# Mutations in a nanobody designed against a Vibrionaceae orphan protein

The target was an orphan protein from Vibrionaceae, or possibly one domain of it: MAMNKYKIFFVLLFIAGNVQAKEDKAAYQDCILQYVTGTEDPSAASMLTHACNQLYVDNFMLSEKDANYNQCLLDYLPDSKNRAVSMKVKQTCNEKHRSFFN

Starting nanobody (numbered sequentially along the chain): QVQLVESGGGMVQPGGSLRLSCAASGFPFSKFPMSWVRRAPGKGPEWVSTINRHGDYASYADSVKGRFTISRDNAKNTLYLQMNSLKPEDTALYYCARARARKPPGGADHWGQGTQVTVSS

Folding the sequences together gives this model.
Amino acid sequence: MAMNKYKIFFVLLFIAGNVQAKEDKAAYQDCILQYVTGTEDPSAASMLTHACNQLYVDNFMLSEKDANYNQCLLDYLPDSKNRAVSMKVKQTCNEKHRSFFN
Amino acid sequence: QVQLVESGGGMVQPGGSLRLSCAASGFPFSKFPMSWVRRAPGKGPEWVSTINRHGDYASYADSVKGRFTISRDNAKNTLYLQMNSLKPEDTALYYCARARARKPPGGADHWGQGTQVTVSS
């Protein structure tokens, strides 16, 4: 018996969605291994993990300013030694990329 | 100003090897992950490989795994790509770039001029 066109179309859409989810998970894991490993400050590691999630997983409505902010965190937080430095980096990245003046 | 200068390309026969270099200046190279990207004739850019800022973790496109090795020397501000077992499909203009987590068109921060690799018999 041949599958009707509707069932074939639905199967192809389901397969495509599963492929995208695997690629997002792989990209997120790569981001973790590229940026988060070796981070000494736990608050920096948490913010970096969130940035990887925002850039690769929860990115459907991510604005250019938010993407640039999260990239700024990935660039500068891994070298942070303590929470005070990490909070200053977060504040600076926020002002640089998400302020009305930029 | 950020500058990235690629070199080491050329013509090789299938199965041959080449080593590409990328000299970086104008930014703190050792603080950034770095990537190789290539553009074959008539095609859009294709990600090849990325290495973390320490040089201790690298990832590769499936098409080059096991044949290409990315490396970096942070003391020399230089990125490398060792390409072995080259195939005609590897023919492209190769660029280095600072790695970006997001891949929109134009998502690479800066590109050099590129270095041409041509694999043909």
């Amino acid at each position: 018996m041949a599958m009707n066109k509707y069932k074939i179309f639905f199967v192809l859409l389901f397969i495509a969605g599963n492929v995208q989810a695997k690629e997002d998970k792989a990209a997120y894991q790569d981001c973790i291994l590229q940026y988060v490993t070796g981070t000494e400050d736990p608050s920096a590691a948490s913010m970096l993990t969130h940035a990887c999630n925002q850039l690769y997983v929860d990115n459907f409505m991510l604005s250019e300013k938010d993407a640039n902010y999260n990239q700024c965190l990935l660039d500068y937080l891994p070298d942070s030694k303590n929470r005070a430095v990490s909070m200053k980096v977060k504040q600076t990245c926020n002002e640089k990329h998400r302020s009305f003046f930029n | 100003q950020v500058q990235l200068v690629e070199s080491g390309g050329g013509m090789v026969q299938p199965g041959g090897s080449l080593r590409l270099s990328c000299a970086a200046s104008g930014f703190p190279f050792s603080k950034f992950p770095m990537s190789w990207v290539r553009r074959a004739p008539g095609k859009g850019p294709e990600w090849v490989s990325t290495i973390n800022r320490h040089g201790d973790y690298a990832s590769y496109a499936d098409s080059v795994k096991g044949r290409f090795t990315i490396s970096r020397d942070n003391a020399k501000n230089t990125l490398y790509l060792q390409m072995n077992s080259l195939k005609p499909e590897d023919t492209a203009l190769y660029y280095c770039a600072r790695a970006r987590a997001r891949k929109p068109p134009g998502g690479a921060d800066h590109w050099g001029q590129g270095t041409q690799v041509t694999v043909s018999s």

Every structure and binding outcome described here came from prediction, and none from experiment.

## P33→V

Binder P33, in CDR1, had no assignable contacts because the starting nanobody could not be placed reliably on the target. With valine there, predicted affinity rose sharply, and the mutant became the parent. V33 rested against the helical target residue Y35. A small, branched hydrophobic side chain probably suited this aromatic surface, and removing proline may also have relaxed the loop backbone.

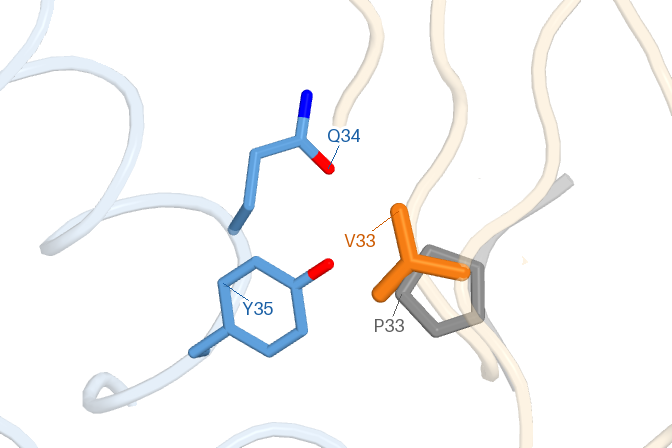
P33→V near target Q34 and Y35, with the old side chain in gray, the new one in orange and target residues in blue. Dashes in these pictures mark polar contacts in a single prediction; only those that persist from model to model count as bonds in the text.

## R53→E

Binder R53, in CDR2, lay against P78 in a target loop. Glutamate was strongly disfavored by the calculation, and the parent was retained. No dependable binding mode remained. The shorter side chain may have covered P78 poorly while bringing negative charge close to target D79.

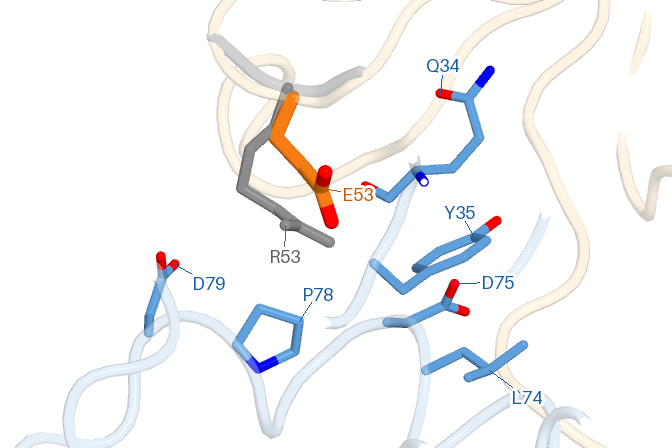
R53→E superimposed on the parent's pose, with target residues including D75, P78 and D79.

## R53→F and S59→R

This mutant altered both R53, which contacted target P78, and its CDR2 neighbor S59, which hydrogen-bonded to target D30 and Q34. It came out far behind in the prediction and was dropped. The nanobody lacked a well-defined position on the target. Either losing the charge at 53 or crowding the small serine's site could have been responsible.

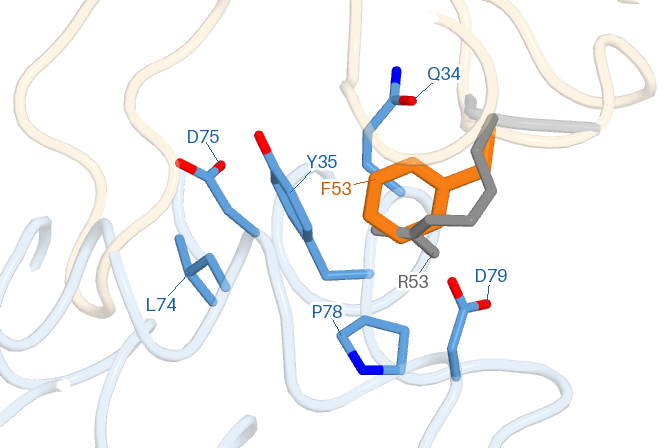
R53→F overlaid on the parent's pose, near target Y35, D75, P78 and D79.

## F32→L and K103→N

In CDR1, F32 leaned on target D75 and Y76, whereas K103 in CDR3 had no persistent partner. Predicted affinity was lower for the double mutant, so the parent stood. L32 kept D75 but not Y76, and N103 remained unengaged. The nanobody shifted, and its R102 lost contact with target A67. Leucine may have lacked the reach of the aromatic ring, although neither mutation was tested alone.

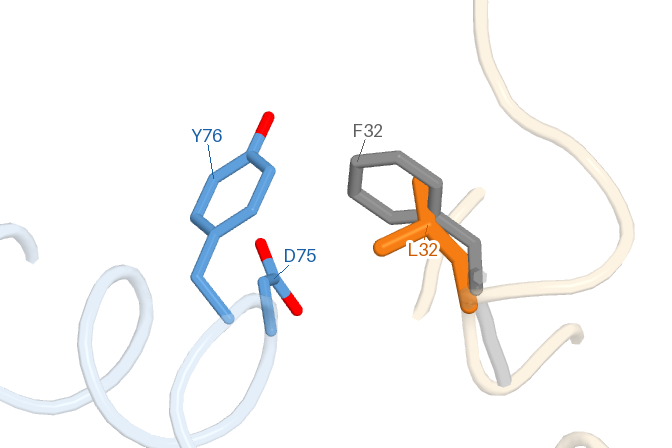
F32→L beside target D75 and Y76.

## Y57→I

Y57 in CDR2 hydrogen-bonded to target D30 and lay across L33 and Q34. Its replacement by isoleucine was computed to be highly unfavorable and was not kept. The resulting complex was too uncertain to assign contacts. Tyrosine probably suited this target helix by combining a broad ring with a hydroxyl for the aspartate, and isoleucine offers neither.

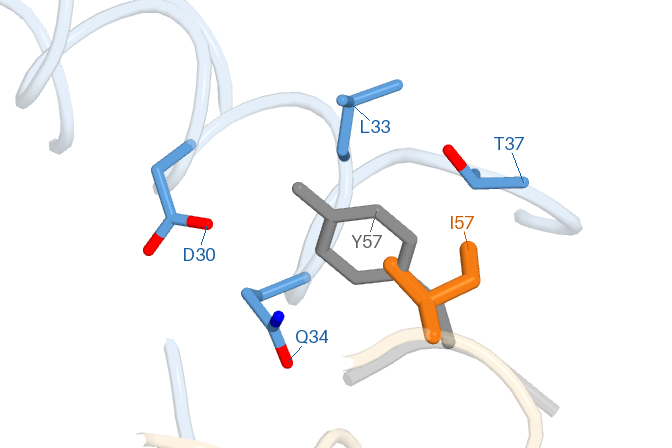
Y57→I with target D30, L33, Q34 and T37.

## K103→I

Binder K103, which made no lasting contact with the target, was changed to isoleucine. Predicted affinity rose, and the mutation was carried forward alongside V33. I103 found no stable partner either, and binder S59 lost its hydrogen bond to target D30. The contacts therefore did not explain the gain.

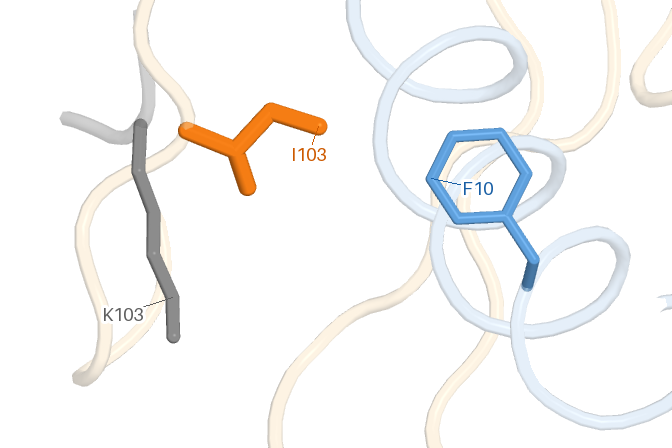
K103→I shown with target F10.

## R98→K

R98, at the base of CDR3, did not consistently touch the target. Lysine preserved its charge, yet predicted affinity fell steeply, and arginine was retained. K98 was likewise unengaged, but the nanobody moved. Binder A99 lost its backbone hydrogen bond to target Q71, and binder A101 left target L55 and Y56. Arginine may have supported the CDR3 shape that presented these residues.

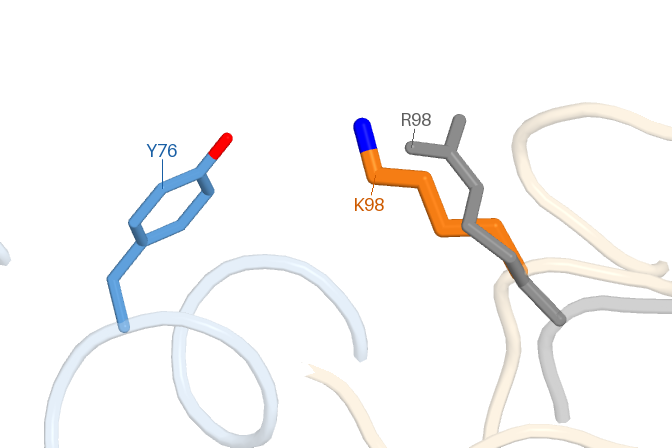
R98→K shown with target Y76.

## I51→L

I51 in CDR2 only grazed target Q34. Leucine left predicted affinity essentially unchanged, and the parent was kept. L51 made the same marginal contact, suggesting that side-chain branching here mattered little to the interface.

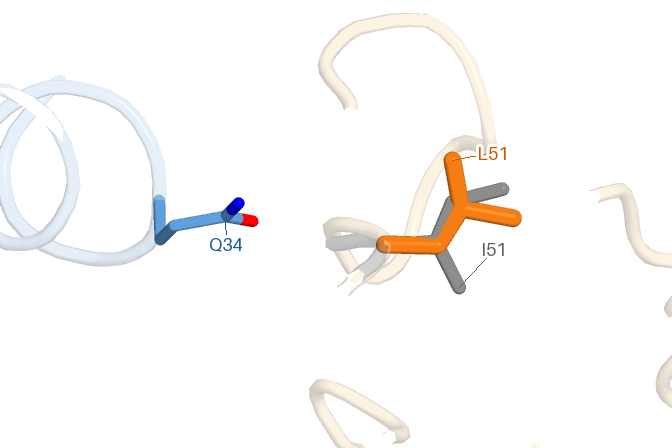
I51→L near target Q34.

## G106→I and A108→G

Neither G106 nor A108, both in CDR3, had a regular partner on the target. The paired mutations were favored by the calculation, and this mutant became the parent. I106 and G108 formed no sustained contacts that would account for the result. Moving the flexible glycine along the loop may have changed its preferred shape, but the two effects could not be separated.

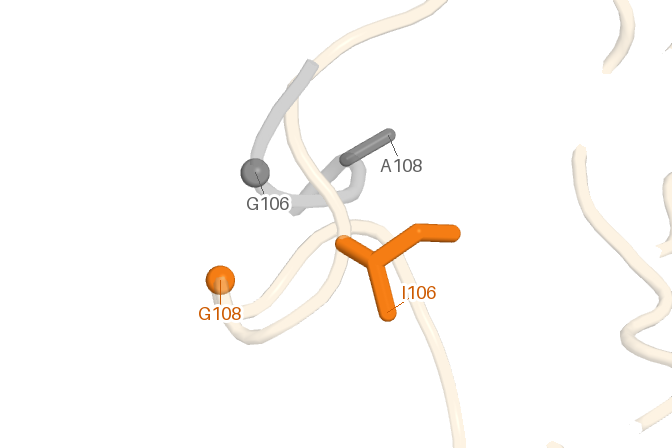
G106→I and A108→G, with the previous binder superimposed on the new pose and no target residue close enough to draw.

## R102→Y

R102 in CDR3 hydrogen-bonded to the backbone of target L62 and sat against A67. The tyrosine mutant came out behind in the prediction and was set aside. In an altered pose, Y102 kept A67 and hydrogen-bonded to target N68 instead of L62. Arginine's long, flexible side chain probably reached the target loop backbone more readily than a rigid ring could.

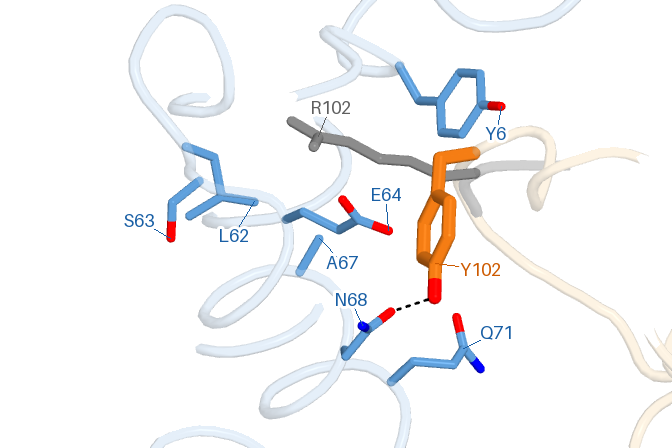
R102→Y among target residues including L62, E64, A67 and N68.

## R100→N

Also in CDR3, R100 lay along target Q71 and formed a salt bridge with D75. Predicted affinity was much lower with asparagine, and the parent was retained. N100 still contacted Q71, but a short, neutral amide could not form the salt bridge. Losing that charge pairing was the likely cause.

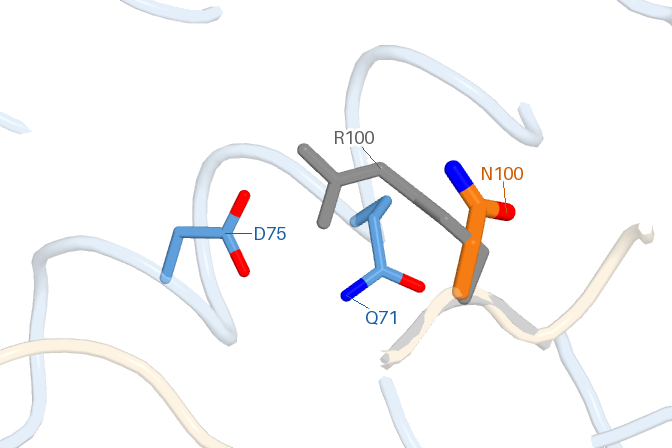
R100→N beside target Q71 and D75.

## V33→I

Binder V33, which rested on target Y35, was enlarged to isoleucine. The calculation strongly disfavored this mutation, so valine stayed. No trustworthy arrangement of the complex emerged. Isoleucine is only one methylene group larger, which suggested that space beside Y35 was tight.

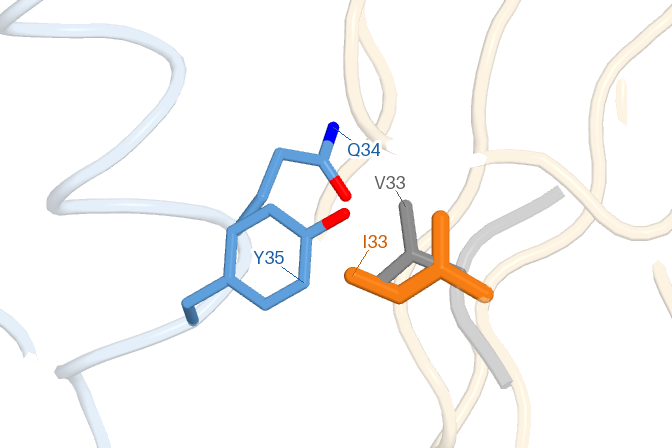
V33→I next to target Q34 and Y35.

## I51→Y

Binder I51, in marginal contact with target Q34, was replaced by tyrosine. The mutant came out about level with the parent in the prediction and was not adopted. Y51 had no persistent target contact, while binder Y57 gained packing against target D30. As with leucine, the tolerance probably reflected how little this position engaged the target.

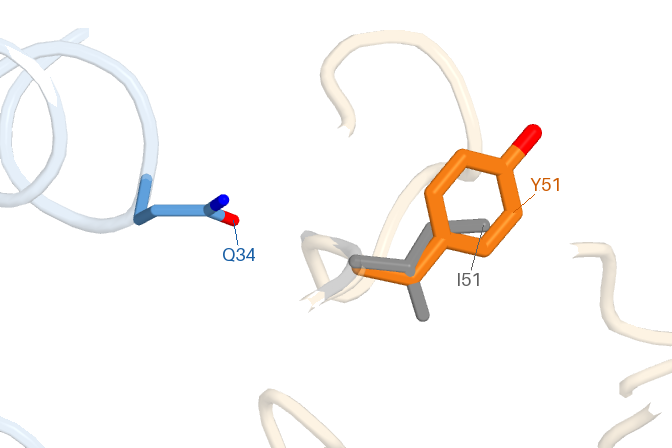
I51→Y shown with target Q34.

## R53→Y and R102→K

In this parent, binder R53 contacted target P78 and also formed a salt bridge with D79. Binder R102 engaged target A67 and the backbone of L62. Predicted affinity fell sharply when both were replaced, and the mutant was discarded. It could not be positioned with confidence. Tyrosine cannot form the salt bridge, and lysine lacks arginine's hydrogen-bonding geometry, so either mutation may have contributed.

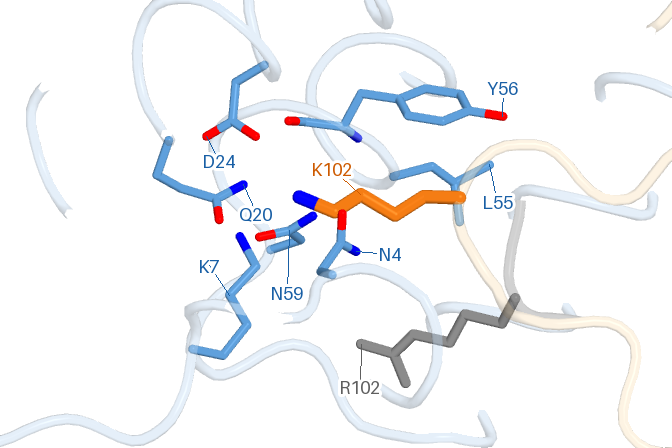
R102→K laid onto the parent's pose, with target residues including L55, Y56 and N59.

## V33→P and R102→Y

Binder V33, on target Y35, reverted to proline, while tyrosine again replaced binder R102 at target L62 and A67. The combination was computed to be very unfavorable and was not carried forward. The nanobody shifted, with P33 still on Y35 and Y102 against target Y6, E64 and A67. The penalty exceeded that of R102→Y alone, implying a further cost from proline, perhaps through its constrained backbone.

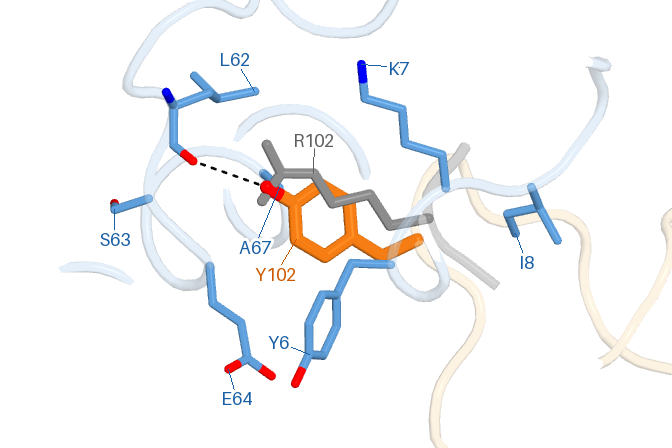
R102→Y in the double mutant, near target Y6, L62, E64 and A67.

## F32→Y and R53→S

Binder F32 contacted target D75 and Y76, and binder R53 engaged P78 and D79. With tyrosine and serine in their places, predicted affinity was far lower, and the parent was kept. No reliable complex was obtained. Losing arginine was a plausible cause, consistent with the other mutants at 53, but the effect of the added hydroxyl at 32 remained unresolved.

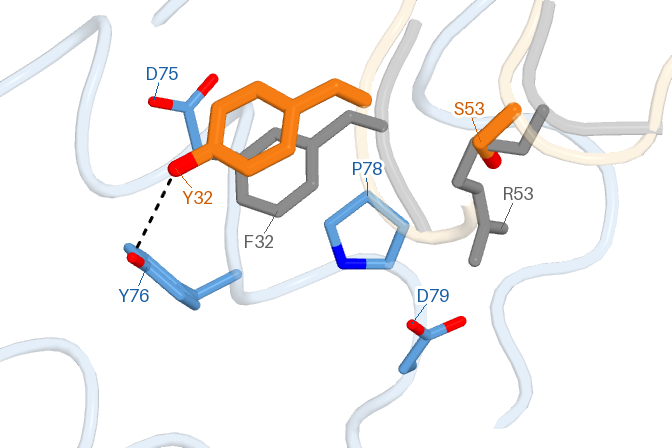
F32→Y and R53→S with target D75, Y76, P78 and D79.

## P33→V, K103→I, G106→I and A108→G together

The best design carried these four mutations. Its predicted affinity was far higher than that of the starting nanobody, and its interface was modelled with confidence.

Final sequence: QVQLVESGGGMVQPGGSLRLSCAASGFPFSKFVMSWVRRAPGKGPEWVSTINRHGDYASYADSVKGRFTISRDNAKNTLYLQMNSLKPEDTALYYCARARARIPPIGGDHWGQGTQVTVSS

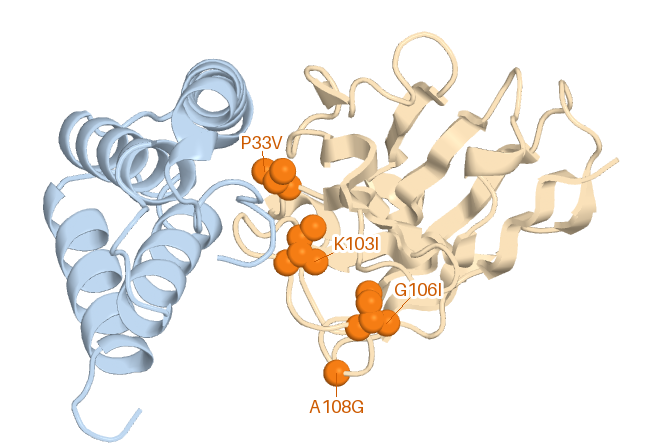
The final complex, with the target in pale blue, the binder in pale orange and side chains that differ from the start as orange spheres.

In CDR1, the predictions favored a compact valine at 33 against target Y35 and, less certainly, phenylalanine at 32 against D75 and Y76. In CDR2, they favored a hydrogen-bonding aromatic residue, Y57, on the target helix bearing D30, L33 and Q34. Binder S59 and the backbone-mediated contacts of T50 and N52 supplied hydrogen bonds to target Q34.

Arginine was preferred at binder positions 53 and 100, opposite the acidic target residues D79 and D75, and at 102, where it reached the target L62 backbone. Binder R98 appeared to act indirectly, keeping A99 on target Q71 and A101 on target L55 and Y56. Binder position 51 tolerated leucine and tyrosine, and the later part of CDR3 allowed predicted gains without direct contacts.

The calculations argued against proline or a larger side chain at binder position 33, against removing the tyrosine at 57, and against replacing these arginines, even conservatively with lysine at 98.